What a nanobody needs against the T9SS C-terminal target domain-containing protein of Chryseotalea sanaruensis

The target is the T9SS C-terminal target domain-containing protein from Chryseotalea sanaruensis, possibly one domain of it.

Target sequence: MTNARSLQITPDCDQFNVKVTVDQNNKVVLEVTGLKGKQLLHLVGNKGFAKQNISEEELNNLGKGSYVLIVIDQKGSENFCQKHVDFTIN

Starting nanobody, the first incumbent: QVQLQESGGGLVQAGGSLRLSCAASGSSSSFYAMGWYRQAPGKQRELVAHSFMGGLTLYADSVKGRFTISRDNAKNTVYLQMNSLKPEDTAVYYCNAHGFNAGGPVEEYWGQGTQVTVSS

Folding the sequences together gives this model.
């Protein structure tokens, strides 16, 4: 690879931030800042739930359990960022 | 206490292949993600690949098509098949695993690393 520096994976994900809050009515509020590309949501749960490309609407129809939302910023073909955020539905 | 043990690193010529393995030991019910990061001297650690519960896999663009991540969930083991290796792949490779949040913070675990050296 003669130009390896141009193929470097850039770890510049410090400005990509994710916060999840769950209100009293189990409404899941997702706040994402610093998104540079396409947002992708992957959800896993401690009772075996897993869904790729889950929608924000689907986040508001979850059963009781503990969950981890993986939020991915697909910054085109060069790189991506990911953040993992846990929450509980009571 | 969860521990991650990498194996399979070594010296290989450009164009060659290596298969890395990482076995988790200790008490953990399951991991929602297992994967590999790498760090070359003087560089920041970077993601190579992640394998998530539910079938999602993510690869760094620099390794797509050459590296394949796979998991054996029964053994809590993750593998990285590395084909068509290049000198630029030279790094310490670290296993990474994320435990479930069963009412607490998400737990992240790291192995000690295994050296991969690709000579021209």
């Amino acid at each position: 690879m003669t130009n390896a520096r141009s193929l470097q994976i850039t770890p510049d994900c410090d400005q990509f931030n994710v916060k999840v809050t769950v209100d009293q009515n189990n409404k899941v509020v997702l706040e994402v800042t610093g998104l540079k590309g396409k947002q992708l949501l992957h959800l896993v749960g401690n009772k075996g739930f897993a869904k790729q490309n889950i929608s924000e609407e689907e986040l508001n129809n979850l059963g009781k359990g503990s969950y981890v939302l993986i939020v991915i910023d697909q910054k085109g073909s060069e790189n991506f960022c990911q953040k993992h955020v846990d929450f509980t539905i009571n | 206490q969860v521990q991650l043990q990498e194996s399979g690193g070594g010296l290989v010529q450009a164009g060659g292949s290596l298969r890395l393995s990482c076995a988790a030991s200790g008490s953990s019910s399951s991991f929602y993600a297992m994967g590999w990061y790498r760090q070359a001297p003087g560089k920041q650690r970077e993601l190579v690949a992640h394998s998530f519960m539910g079938g999602l896999t993510l690869y760094a663009d620099s390794v797509k098509g050459r590296f394949t991540i796979s998991r054996d969930n029964a053994k809590n083991t993750v593998y990285l098949q590395m084909n068509s290796l290049k000198p630029e792949d030279t790094a310490v490779y670290y296993c990474n695993a994320h435990g479930f949040n069963a009412g607490g913070p998400v737990e992240e675990y790291w192995g000690q690393g295994t050296q991969v050296t690709v000579s021209s």

The structures here are predicted, and the binding outcomes are computed from their interfaces; none of it is measured. Residues are numbered sequentially along each chain.

What happens when methionine takes the place of Tyr32 in CDR1 and asparagine the place of His50 in CDR2? In the starting nanobody, Tyr32 lies against the target's Val44, Val68, Ile70 and His84 and hydrogen-bonds to His84, while His50 hydrogen-bonds to the target's Gln82.

The modelled interaction gets much weaker, and the incumbent stays. The prediction no longer settles on a reliable placement, so no new contacts can be read. Methionine has neither the aromatic ring nor the hydroxyl of tyrosine, which may matter here, but His50 changes too and the blame can't be divided.

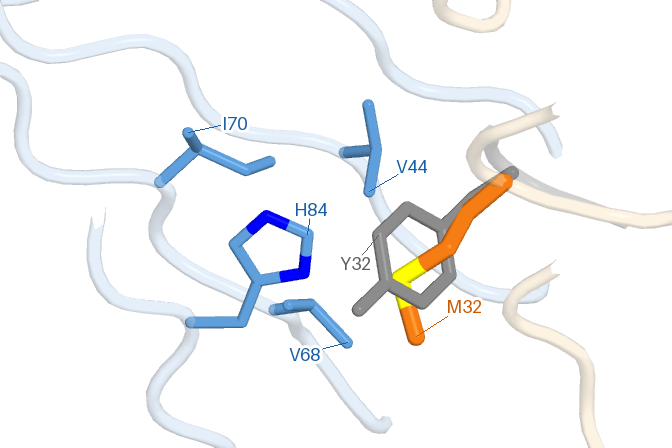
Methionine in place of Tyr32, laid onto the earlier design's pose, near the target's Val44, Val68, Ile70 and His84 (old side chain gray, new one orange, target residues blue). Each close-up shows one of several predicted models, with close polar atoms joined by dashes; the discussion ignores those that don't recur across predictions.

What if Tyr32 becomes proline instead, together with valine in place of Asn101 in CDR3? Asn101 has no steady contact with the target, whereas Tyr32 has the contacts just described.

This pair is expected to hurt badly, so the incumbent is kept. Again the binder finds no dependable position on the target. Proline is small and can't form tyrosine's side-chain hydrogen bond, a likely part of the loss.

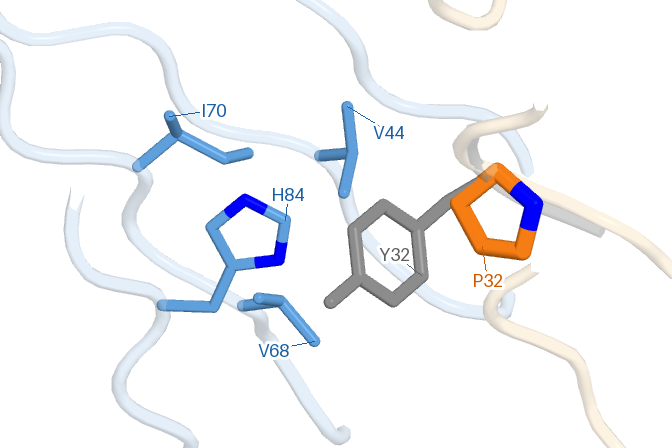
Proline in place of Tyr32, laid onto the earlier design's pose, with the target's Val44, Val68, Ile70 and His84.

Can CDR1 and CDR3 change together, with asparagine in place of Ser30 and tryptophan in place of Phe100? Ser30 touches nothing steadily, and Phe100 lies against the target's Val44, Gly45 and Asn46.

Here the modelled interaction gets stronger, and this design becomes the incumbent. The Asn30 side chain now hydrogen-bonds to the backbone of the target's Asn46, and Trp100 keeps its old neighbors while adding Ser66, Tyr67 and Val68. The pose shifts as well. Tryptophan's larger aromatic surface probably contributes, though the two mutations aren't separated.

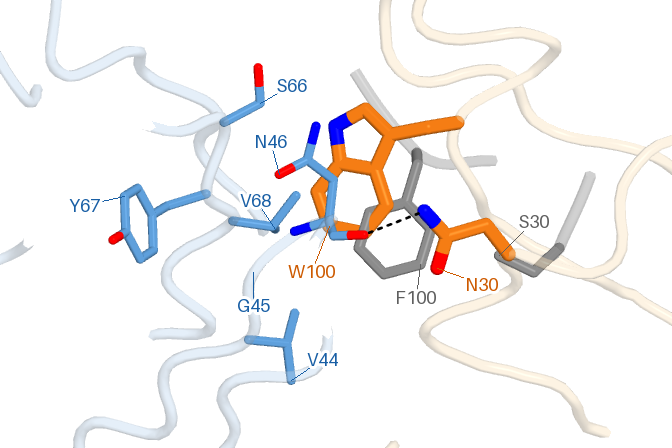
Tryptophan in place of Phe100 and asparagine in place of Ser30, with the target's Val44, Gly45, Asn46, Ser66, Tyr67 and Val68.

Would three mutations across CDR2 and CDR3 add more: tryptophan in place of Leu56, leucine in place of His98, and arginine in place of Val106? Leu56 rests on the target's His42 and Gln52, His98 on His84, and Val106 on Asp86.

Together they are expected to hurt, and the incumbent remains. Yet Trp56 gains Val44, Ala50 and Lys51, and Arg106 forms a salt bridge with Asp86 and a hydrogen bond to the backbone of His84. Against that, Leu98 only grazes His84, and the shifted pose loses the hydrogen bonds of Asn30 to Asn46 and of Gly54's backbone to Gln52. The new contacts perhaps come at the cost of older ones.

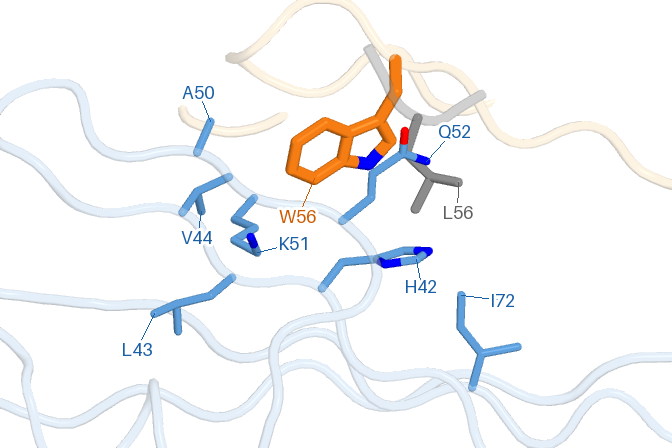
Tryptophan in place of Leu56, with target residues including His42, Val44, Ala50, Lys51 and Gln52.

Is the ring at position 100 better smaller? This step puts phenylalanine in place of Trp100 and aspartate in place of Glu107, also in CDR3. Trp100 spans the target's Val44, Gly45, Asn46, Ser66, Tyr67 and Val68; Glu107 has no steady contact.

The modelled interaction gets weaker, leaving the incumbent in place. Phe100 loses Ser66 and Tyr67, Asp107 still touches nothing steadily, and the Asn30 hydrogen bond disappears as the pose shifts, although the binder's Gln44 gains contact with Pro11. The smaller aromatic surface is a plausible cause.

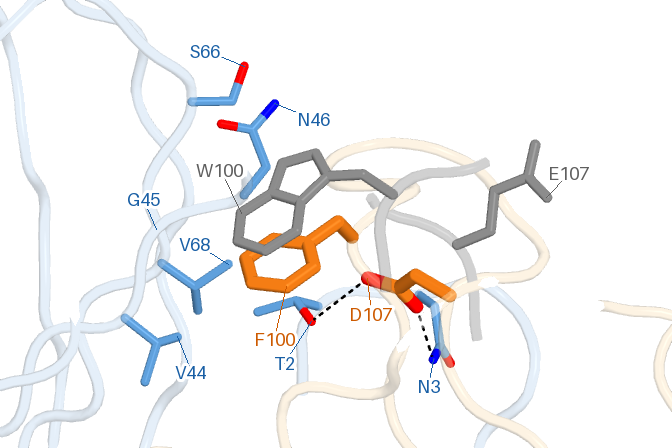
Phenylalanine in place of Trp100 and aspartate in place of Glu107, with target residues including Val44, Gly45, Asn46, Ser66 and Val68.

Does Tyr32 need its hydroxyl? Phenylalanine replaces it here, alongside aspartate in place of Leu56 and aspartate in place of Glu108. Tyr32 contacts Val44, Val68, Ile70 and His84, with its hydrogen bond to His84; Leu56 covers His42 and Gln52; Glu108 has no steady partner.

A large predicted loss follows, and the incumbent holds. No trustworthy pose emerges. Phenylalanine keeps the ring but can't make the hydrogen bond, while Asp56 brings a charge where a greasy side chain was, so this step can't say which matters more.

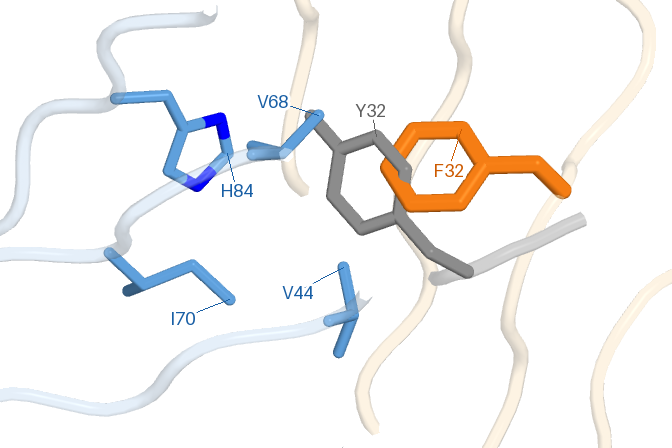
Phenylalanine in place of Tyr32, with the target's Val44, Val68, Ile70 and His84.

What do three mutations nearer the edge of the contacts do: valine in place of Tyr59 in CDR2, with serine in place of Pro105 and threonine in place of Val106 in CDR3? Tyr59 only brushes the target's Phe80, Pro105 has no steady contact, and Val106 rests on Asp86.

This set is expected to help, and it becomes the new incumbent. The contacts explain little: Val59 still brushes Phe80, Ser105 lightly meets Asp86, Thr106 stays on Asp86, and Trp100 loses Ser66 as the pose shifts. Perhaps polar threonine suits the charged Asp86 better than valine does, but the three mutations come as a set.

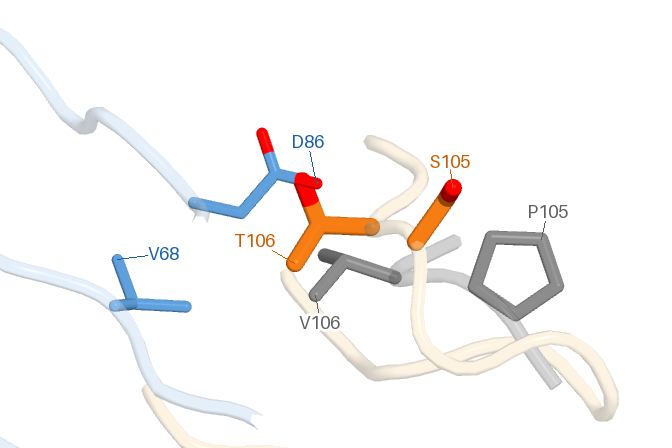
Threonine in place of Val106 and serine in place of Pro105, with the target's Val68 and Asp86.

Can polar side chains serve in CDR3, with glutamine in place of His98 and histidine in place of Trp100? His98 sits on the target's His84, and Trp100 now covers Val44, Gly45, Asn46, Tyr67 and Val68.

The modelled interaction becomes far weaker, so the incumbent stands. The binder's placement is lost to the prediction. Histidine is smaller and more polar than tryptophan, a poor exchange beside the two valines, though Gln98 may share the blame.

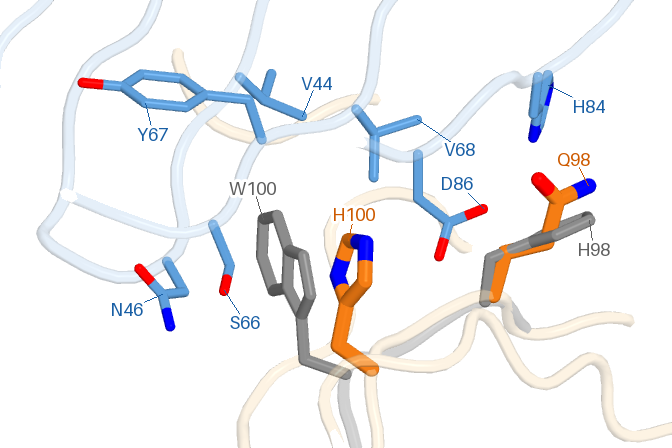
Histidine in place of Trp100 and glutamine in place of His98, laid onto the earlier design's pose, with target residues including Val44, Asn46, Tyr67, Val68 and His84.

How does a positive charge fare at position 32? Arginine replaces Tyr32, and tryptophan replaces Leu58 in CDR2. Tyr32 has its contacts with Val44, Val68, Ile70 and His84; Leu58 fits against the target's Ile72 and Phe80.

Both together are expected to hurt severely, and the incumbent is unchanged. No pose can be relied on. Arginine sets a charge among greasy residues, a likely problem, but the bulk of Trp58 is an alternative one.

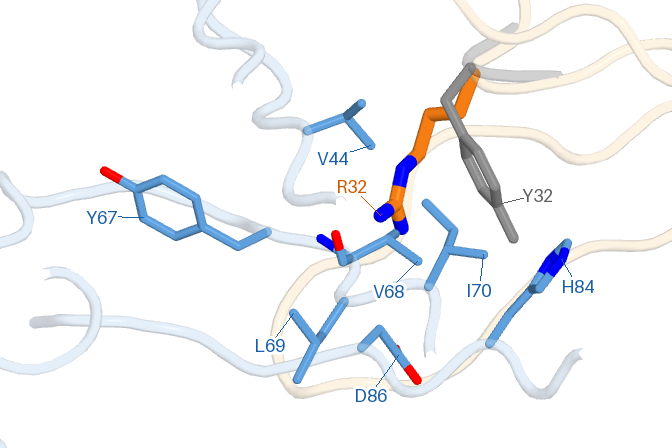
Arginine in place of Tyr32, laid onto the earlier design's pose, with target residues including Val44, Val68, Ile70 and His84.

Does the same arginine in place of Tyr32 do better with a different partner, serine in place of Leu56? Leu56 lies on the target's His42 and Gln52, and Tyr32 keeps the role already described.

It does not: the predicted loss is again large, and the incumbent carries on. The model can't place the binder confidently. Arginine's charge remains a fair suspect, since both pairings fail, but Ser56 also gives up leucine's greasy surface.

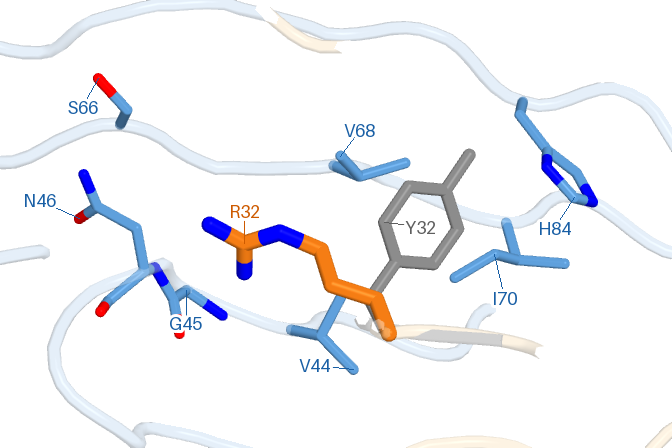
Arginine in place of Tyr32, laid onto the earlier design's pose, with target residues including Val44, Val68, Ile70 and His84.

What follows from lysine in place of Asn30, isoleucine in place of Phe52 in CDR2, and asparagine in place of Thr106? Asn30 hydrogen-bonds to the backbone of Asn46, Phe52 covers the target's His42, Ile70 and His84, and Thr106 rests on Asp86.

The modelled interaction gets much weaker; the incumbent survives. Lys30 finds no steady partner, Ile52 keeps only Ile70, and Asn106 merely skims Val68, His84 and Asp86. A new hydrogen bond from Gly55's backbone to Gln52 doesn't make up for this. Losses at all three positions fit the result, without ranking them.

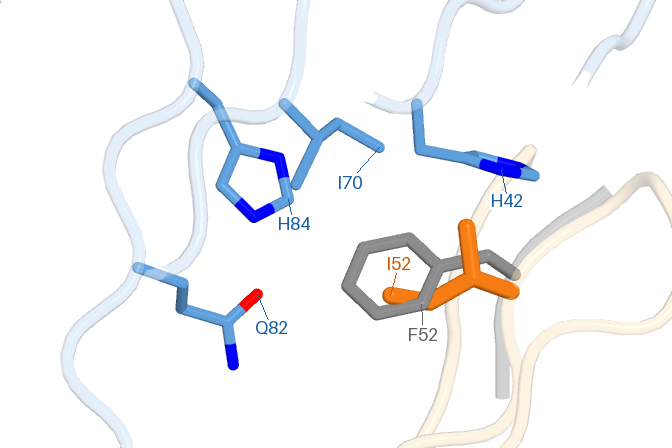
Isoleucine in place of Phe52, with the target's His42, Ile70, Gln82 and His84.

Is leucine a gentler replacement for Phe52, when valine also takes the place of Gly104 in CDR3? Phe52 contacts His42, Ile70 and His84, while Gly104 just brushes the target's Ser66 and Asp86.

This pair is expected to hurt, and the incumbent remains. Leu52 keeps His42 and Ile70 but loses His84; Val104 adds only a light touch on Thr88. The missing aromatic ring at position 52 may be the reason.

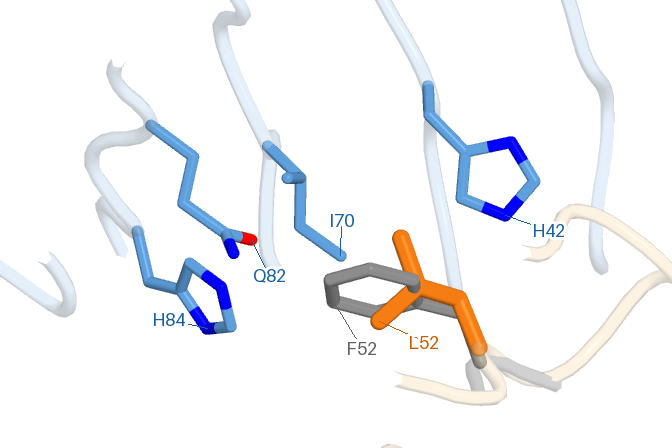
Leucine in place of Phe52, with the target's His42, Ile70, Gln82 and His84.

Could a small greasy residue replace Tyr32? Valine goes in there, with glycine in place of Ser105. Tyr32 reaches Val44, Val68, Ile70 and His84; Ser105 lightly meets Asp86.

A steep predicted weakening results, and the incumbent is retained. This time the pose is readable: Val32 holds Val44 and Val68 but loses Ile70, His84 and the hydrogen bond. Gly105 still grazes Asp86, and Trp100 regains Ser66. Valine is probably too small, and too greasy, to do tyrosine's work.

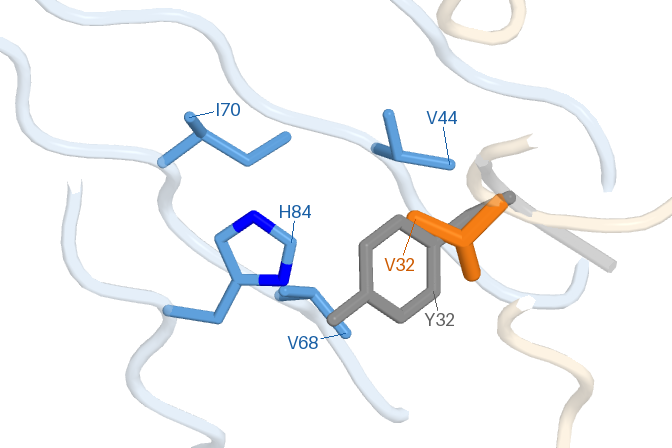
Valine in place of Tyr32, with the target's Val44, Val68, Ile70 and His84.

What if two aromatic positions are trimmed at once, with isoleucine in place of Phe52 and phenylalanine in place of Trp100? Phe52 touches His42, Ile70 and His84; Trp100 touches Val44, Gly45, Asn46, Tyr67 and Val68.

The modelled interaction gets weaker, and the incumbent stays. Ile52 is left with Ile70 alone, whereas Phe100 keeps every neighbor and adds Ser66. Gly55's backbone bonds to Gln52, and Thr106 reaches Val68. The loss of aromatic surface at position 52 is the clearer explanation, since the contacts at position 100 show no deficit.

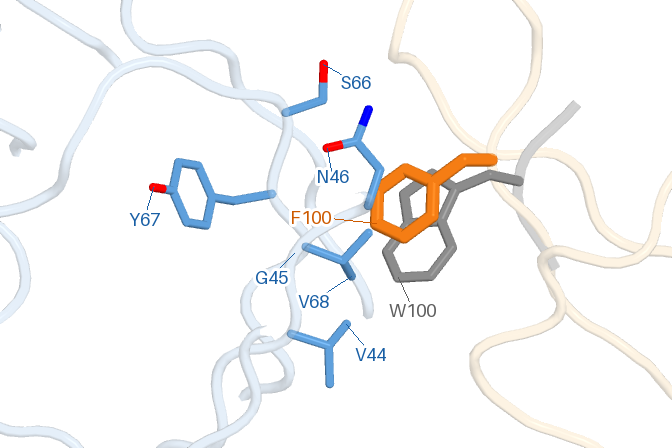
Phenylalanine in place of Trp100, with the target's Val44, Gly45, Asn46, Ser66, Tyr67 and Val68.

And phenylalanine in place of Trp100 with leucine in place of Met53 in CDR2? Met53 bonds through its backbone to His42 and lies on the target's Val44 and Gly48; Trp100 has the contacts just listed.

It is expected to hurt a great deal, so the incumbent stays put. Leu53 keeps the backbone bond and Val44 but loses Gly48, and Asn30 loses its hydrogen bond to Asn46. Phe100 again gains Ser66, and Thr106 gains Val68. These modest changes don't fully account for so large a drop.

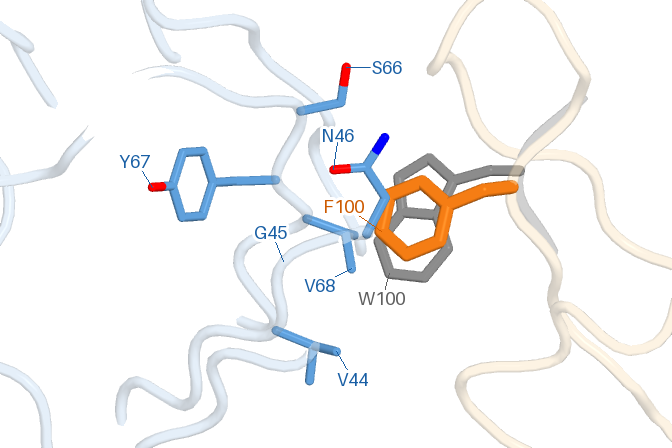
Phenylalanine in place of Trp100, with the target's Val44, Gly45, Asn46, Ser66, Tyr67 and Val68.

Does phenylalanine in place of Tyr32 fare differently beside isoleucine in place of Leu58 and phenylalanine in place of Tyr109 in CDR3? Tyr32 holds its four neighbors and the His84 hydrogen bond, Leu58 covers Ile72 and Phe80, and Tyr109 has no steady contact.

The predicted interaction collapses to a much weaker one, and the incumbent is kept. No firm placement results. Ile58 is close to leucine in size and character, so the hydroxyl lost at position 32 is a reasonable suspect, though not an isolated one.

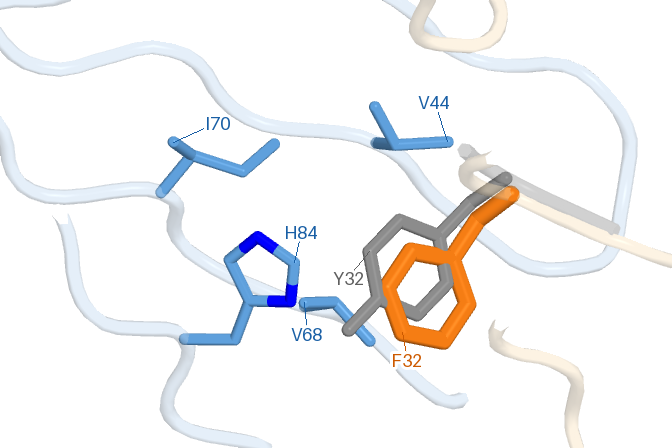
Phenylalanine in place of Tyr32, with the target's Val44, Val68, Ile70 and His84.

What if Tyr32 is left alone, and the mutations are proline in place of Leu58, glycine in place of Ser105 and isoleucine in place of Tyr109? Leu58 rests on Ile72 and Phe80, Ser105 brushes Asp86, and Tyr109 has no steady contact.

The set is expected to hurt, and the incumbent persists. Pro58 keeps Phe80 but loses Ile72, and Trp100 loses Tyr67; Gly105 and Ile109 behave as their predecessors did. Proline offers less greasy surface than leucine, which may explain part of it.

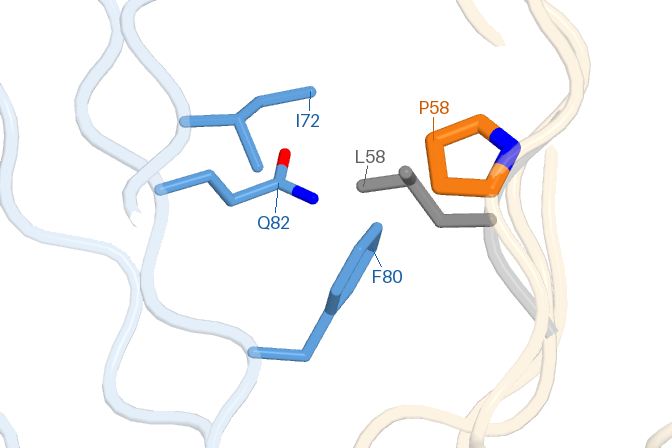
Proline in place of Leu58, with the target's Ile72, Phe80 and Gln82.

Can methionine in place of Phe52 work beside phenylalanine in place of Tyr32? Phe52 lies on His42, Ile70 and His84, and Tyr32 shares Ile70 and His84 with it.

The modelled interaction gets far weaker, and the incumbent is not displaced. The prediction can't fix the binder in place. One mutation removes a hydroxyl and the other an aromatic ring, both near His84, so either or both may be at fault.

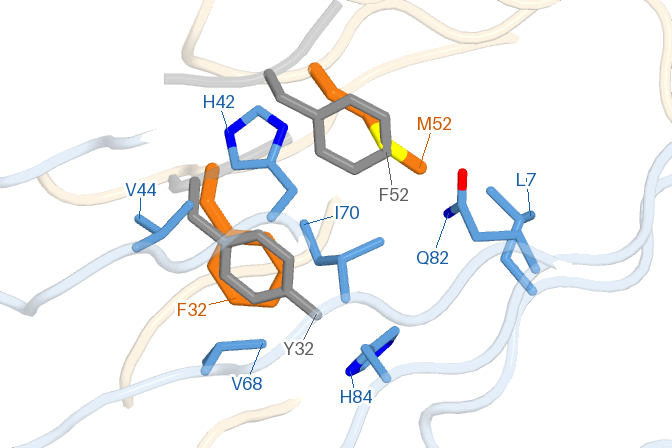
Phenylalanine in place of Tyr32 and methionine in place of Phe52, with target residues including His42, Val44, Val68, Ile70 and His84.

Finally, how do phenylalanine in place of Trp100 and valine in place of Thr106 behave together? Trp100 covers Val44, Gly45, Asn46, Tyr67 and Val68, and Thr106 rests on Asp86.

They are expected to hurt strongly, and the incumbent stands. Phe100 keeps its neighbors and adds Ser66, and Val106 stays on Asp86. The damage shows elsewhere: Tyr32 loses Ile70, His84 and its hydrogen bond. Why these mutations disturb Tyr32 isn't clear from the contacts.

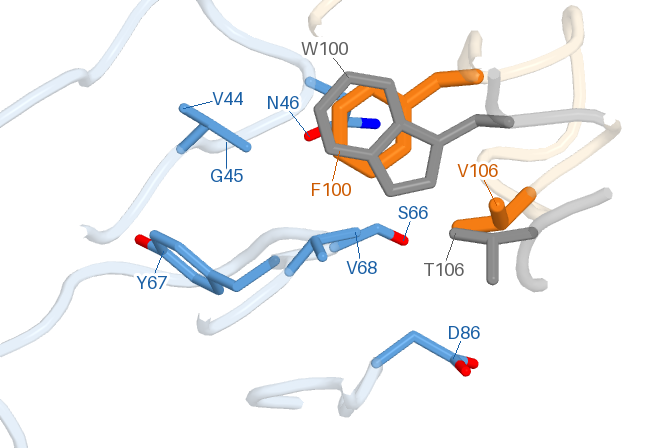
Phenylalanine in place of Trp100 and valine in place of Thr106, with target residues including Val44, Asn46, Ser66, Tyr67, Val68 and Asp86.

The best design overall is therefore the one with valine in place of Tyr59, serine in place of Pro105 and threonine in place of Val106, added to Asn30 and Trp100. Its predicted interaction is far stronger than that of the starting nanobody.

Final nanobody: QVQLQESGGGLVQAGGSLRLSCAASGSSSNFYAMGWYRQAPGKQRELVAHSFMGGLTLVADSVKGRFTISRDNAKNTVYLQMNSLKPEDTAVYYCNAHGWNAGGSTEEYWGQGTQVTVSS

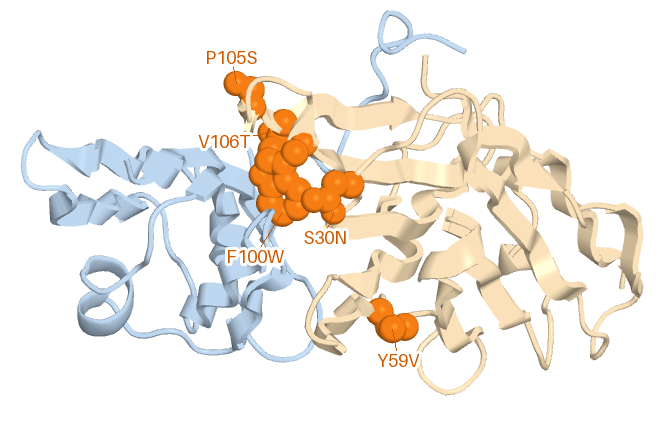
The whole final complex, target pale blue and binder pale orange, with the side chains that differ from the start as orange spheres.

What, then, does this target want from a binder? The predictions favor tyrosine at position 32, offering both a ring to the greasy patch of Val44, Val68 and Ile70 and a hydrogen bond to His84. Every replacement tried there comes with a large loss, though always in company. They favor a broad aromatic at position 100, where tryptophan does better than phenylalanine or histidine in each combination, and phenylalanine at position 52, against His42, Ile70 and His84. Leucine at positions 56 and 58 and methionine at 53 also look worth keeping, as do His50 and His98, on thinner evidence. Asparagine at position 30 can reach the backbone of Asn46, and a small polar threonine seems to suit position 106, beside Asp86. What to avoid is a charge or a shrunken side chain at position 32, loss of the ring at 52, and new contacts that cost old ones: even a salt bridge to Asp86 comes in a design predicted to be weaker. Since the mutations always arrive in groups, these are leanings, not proofs.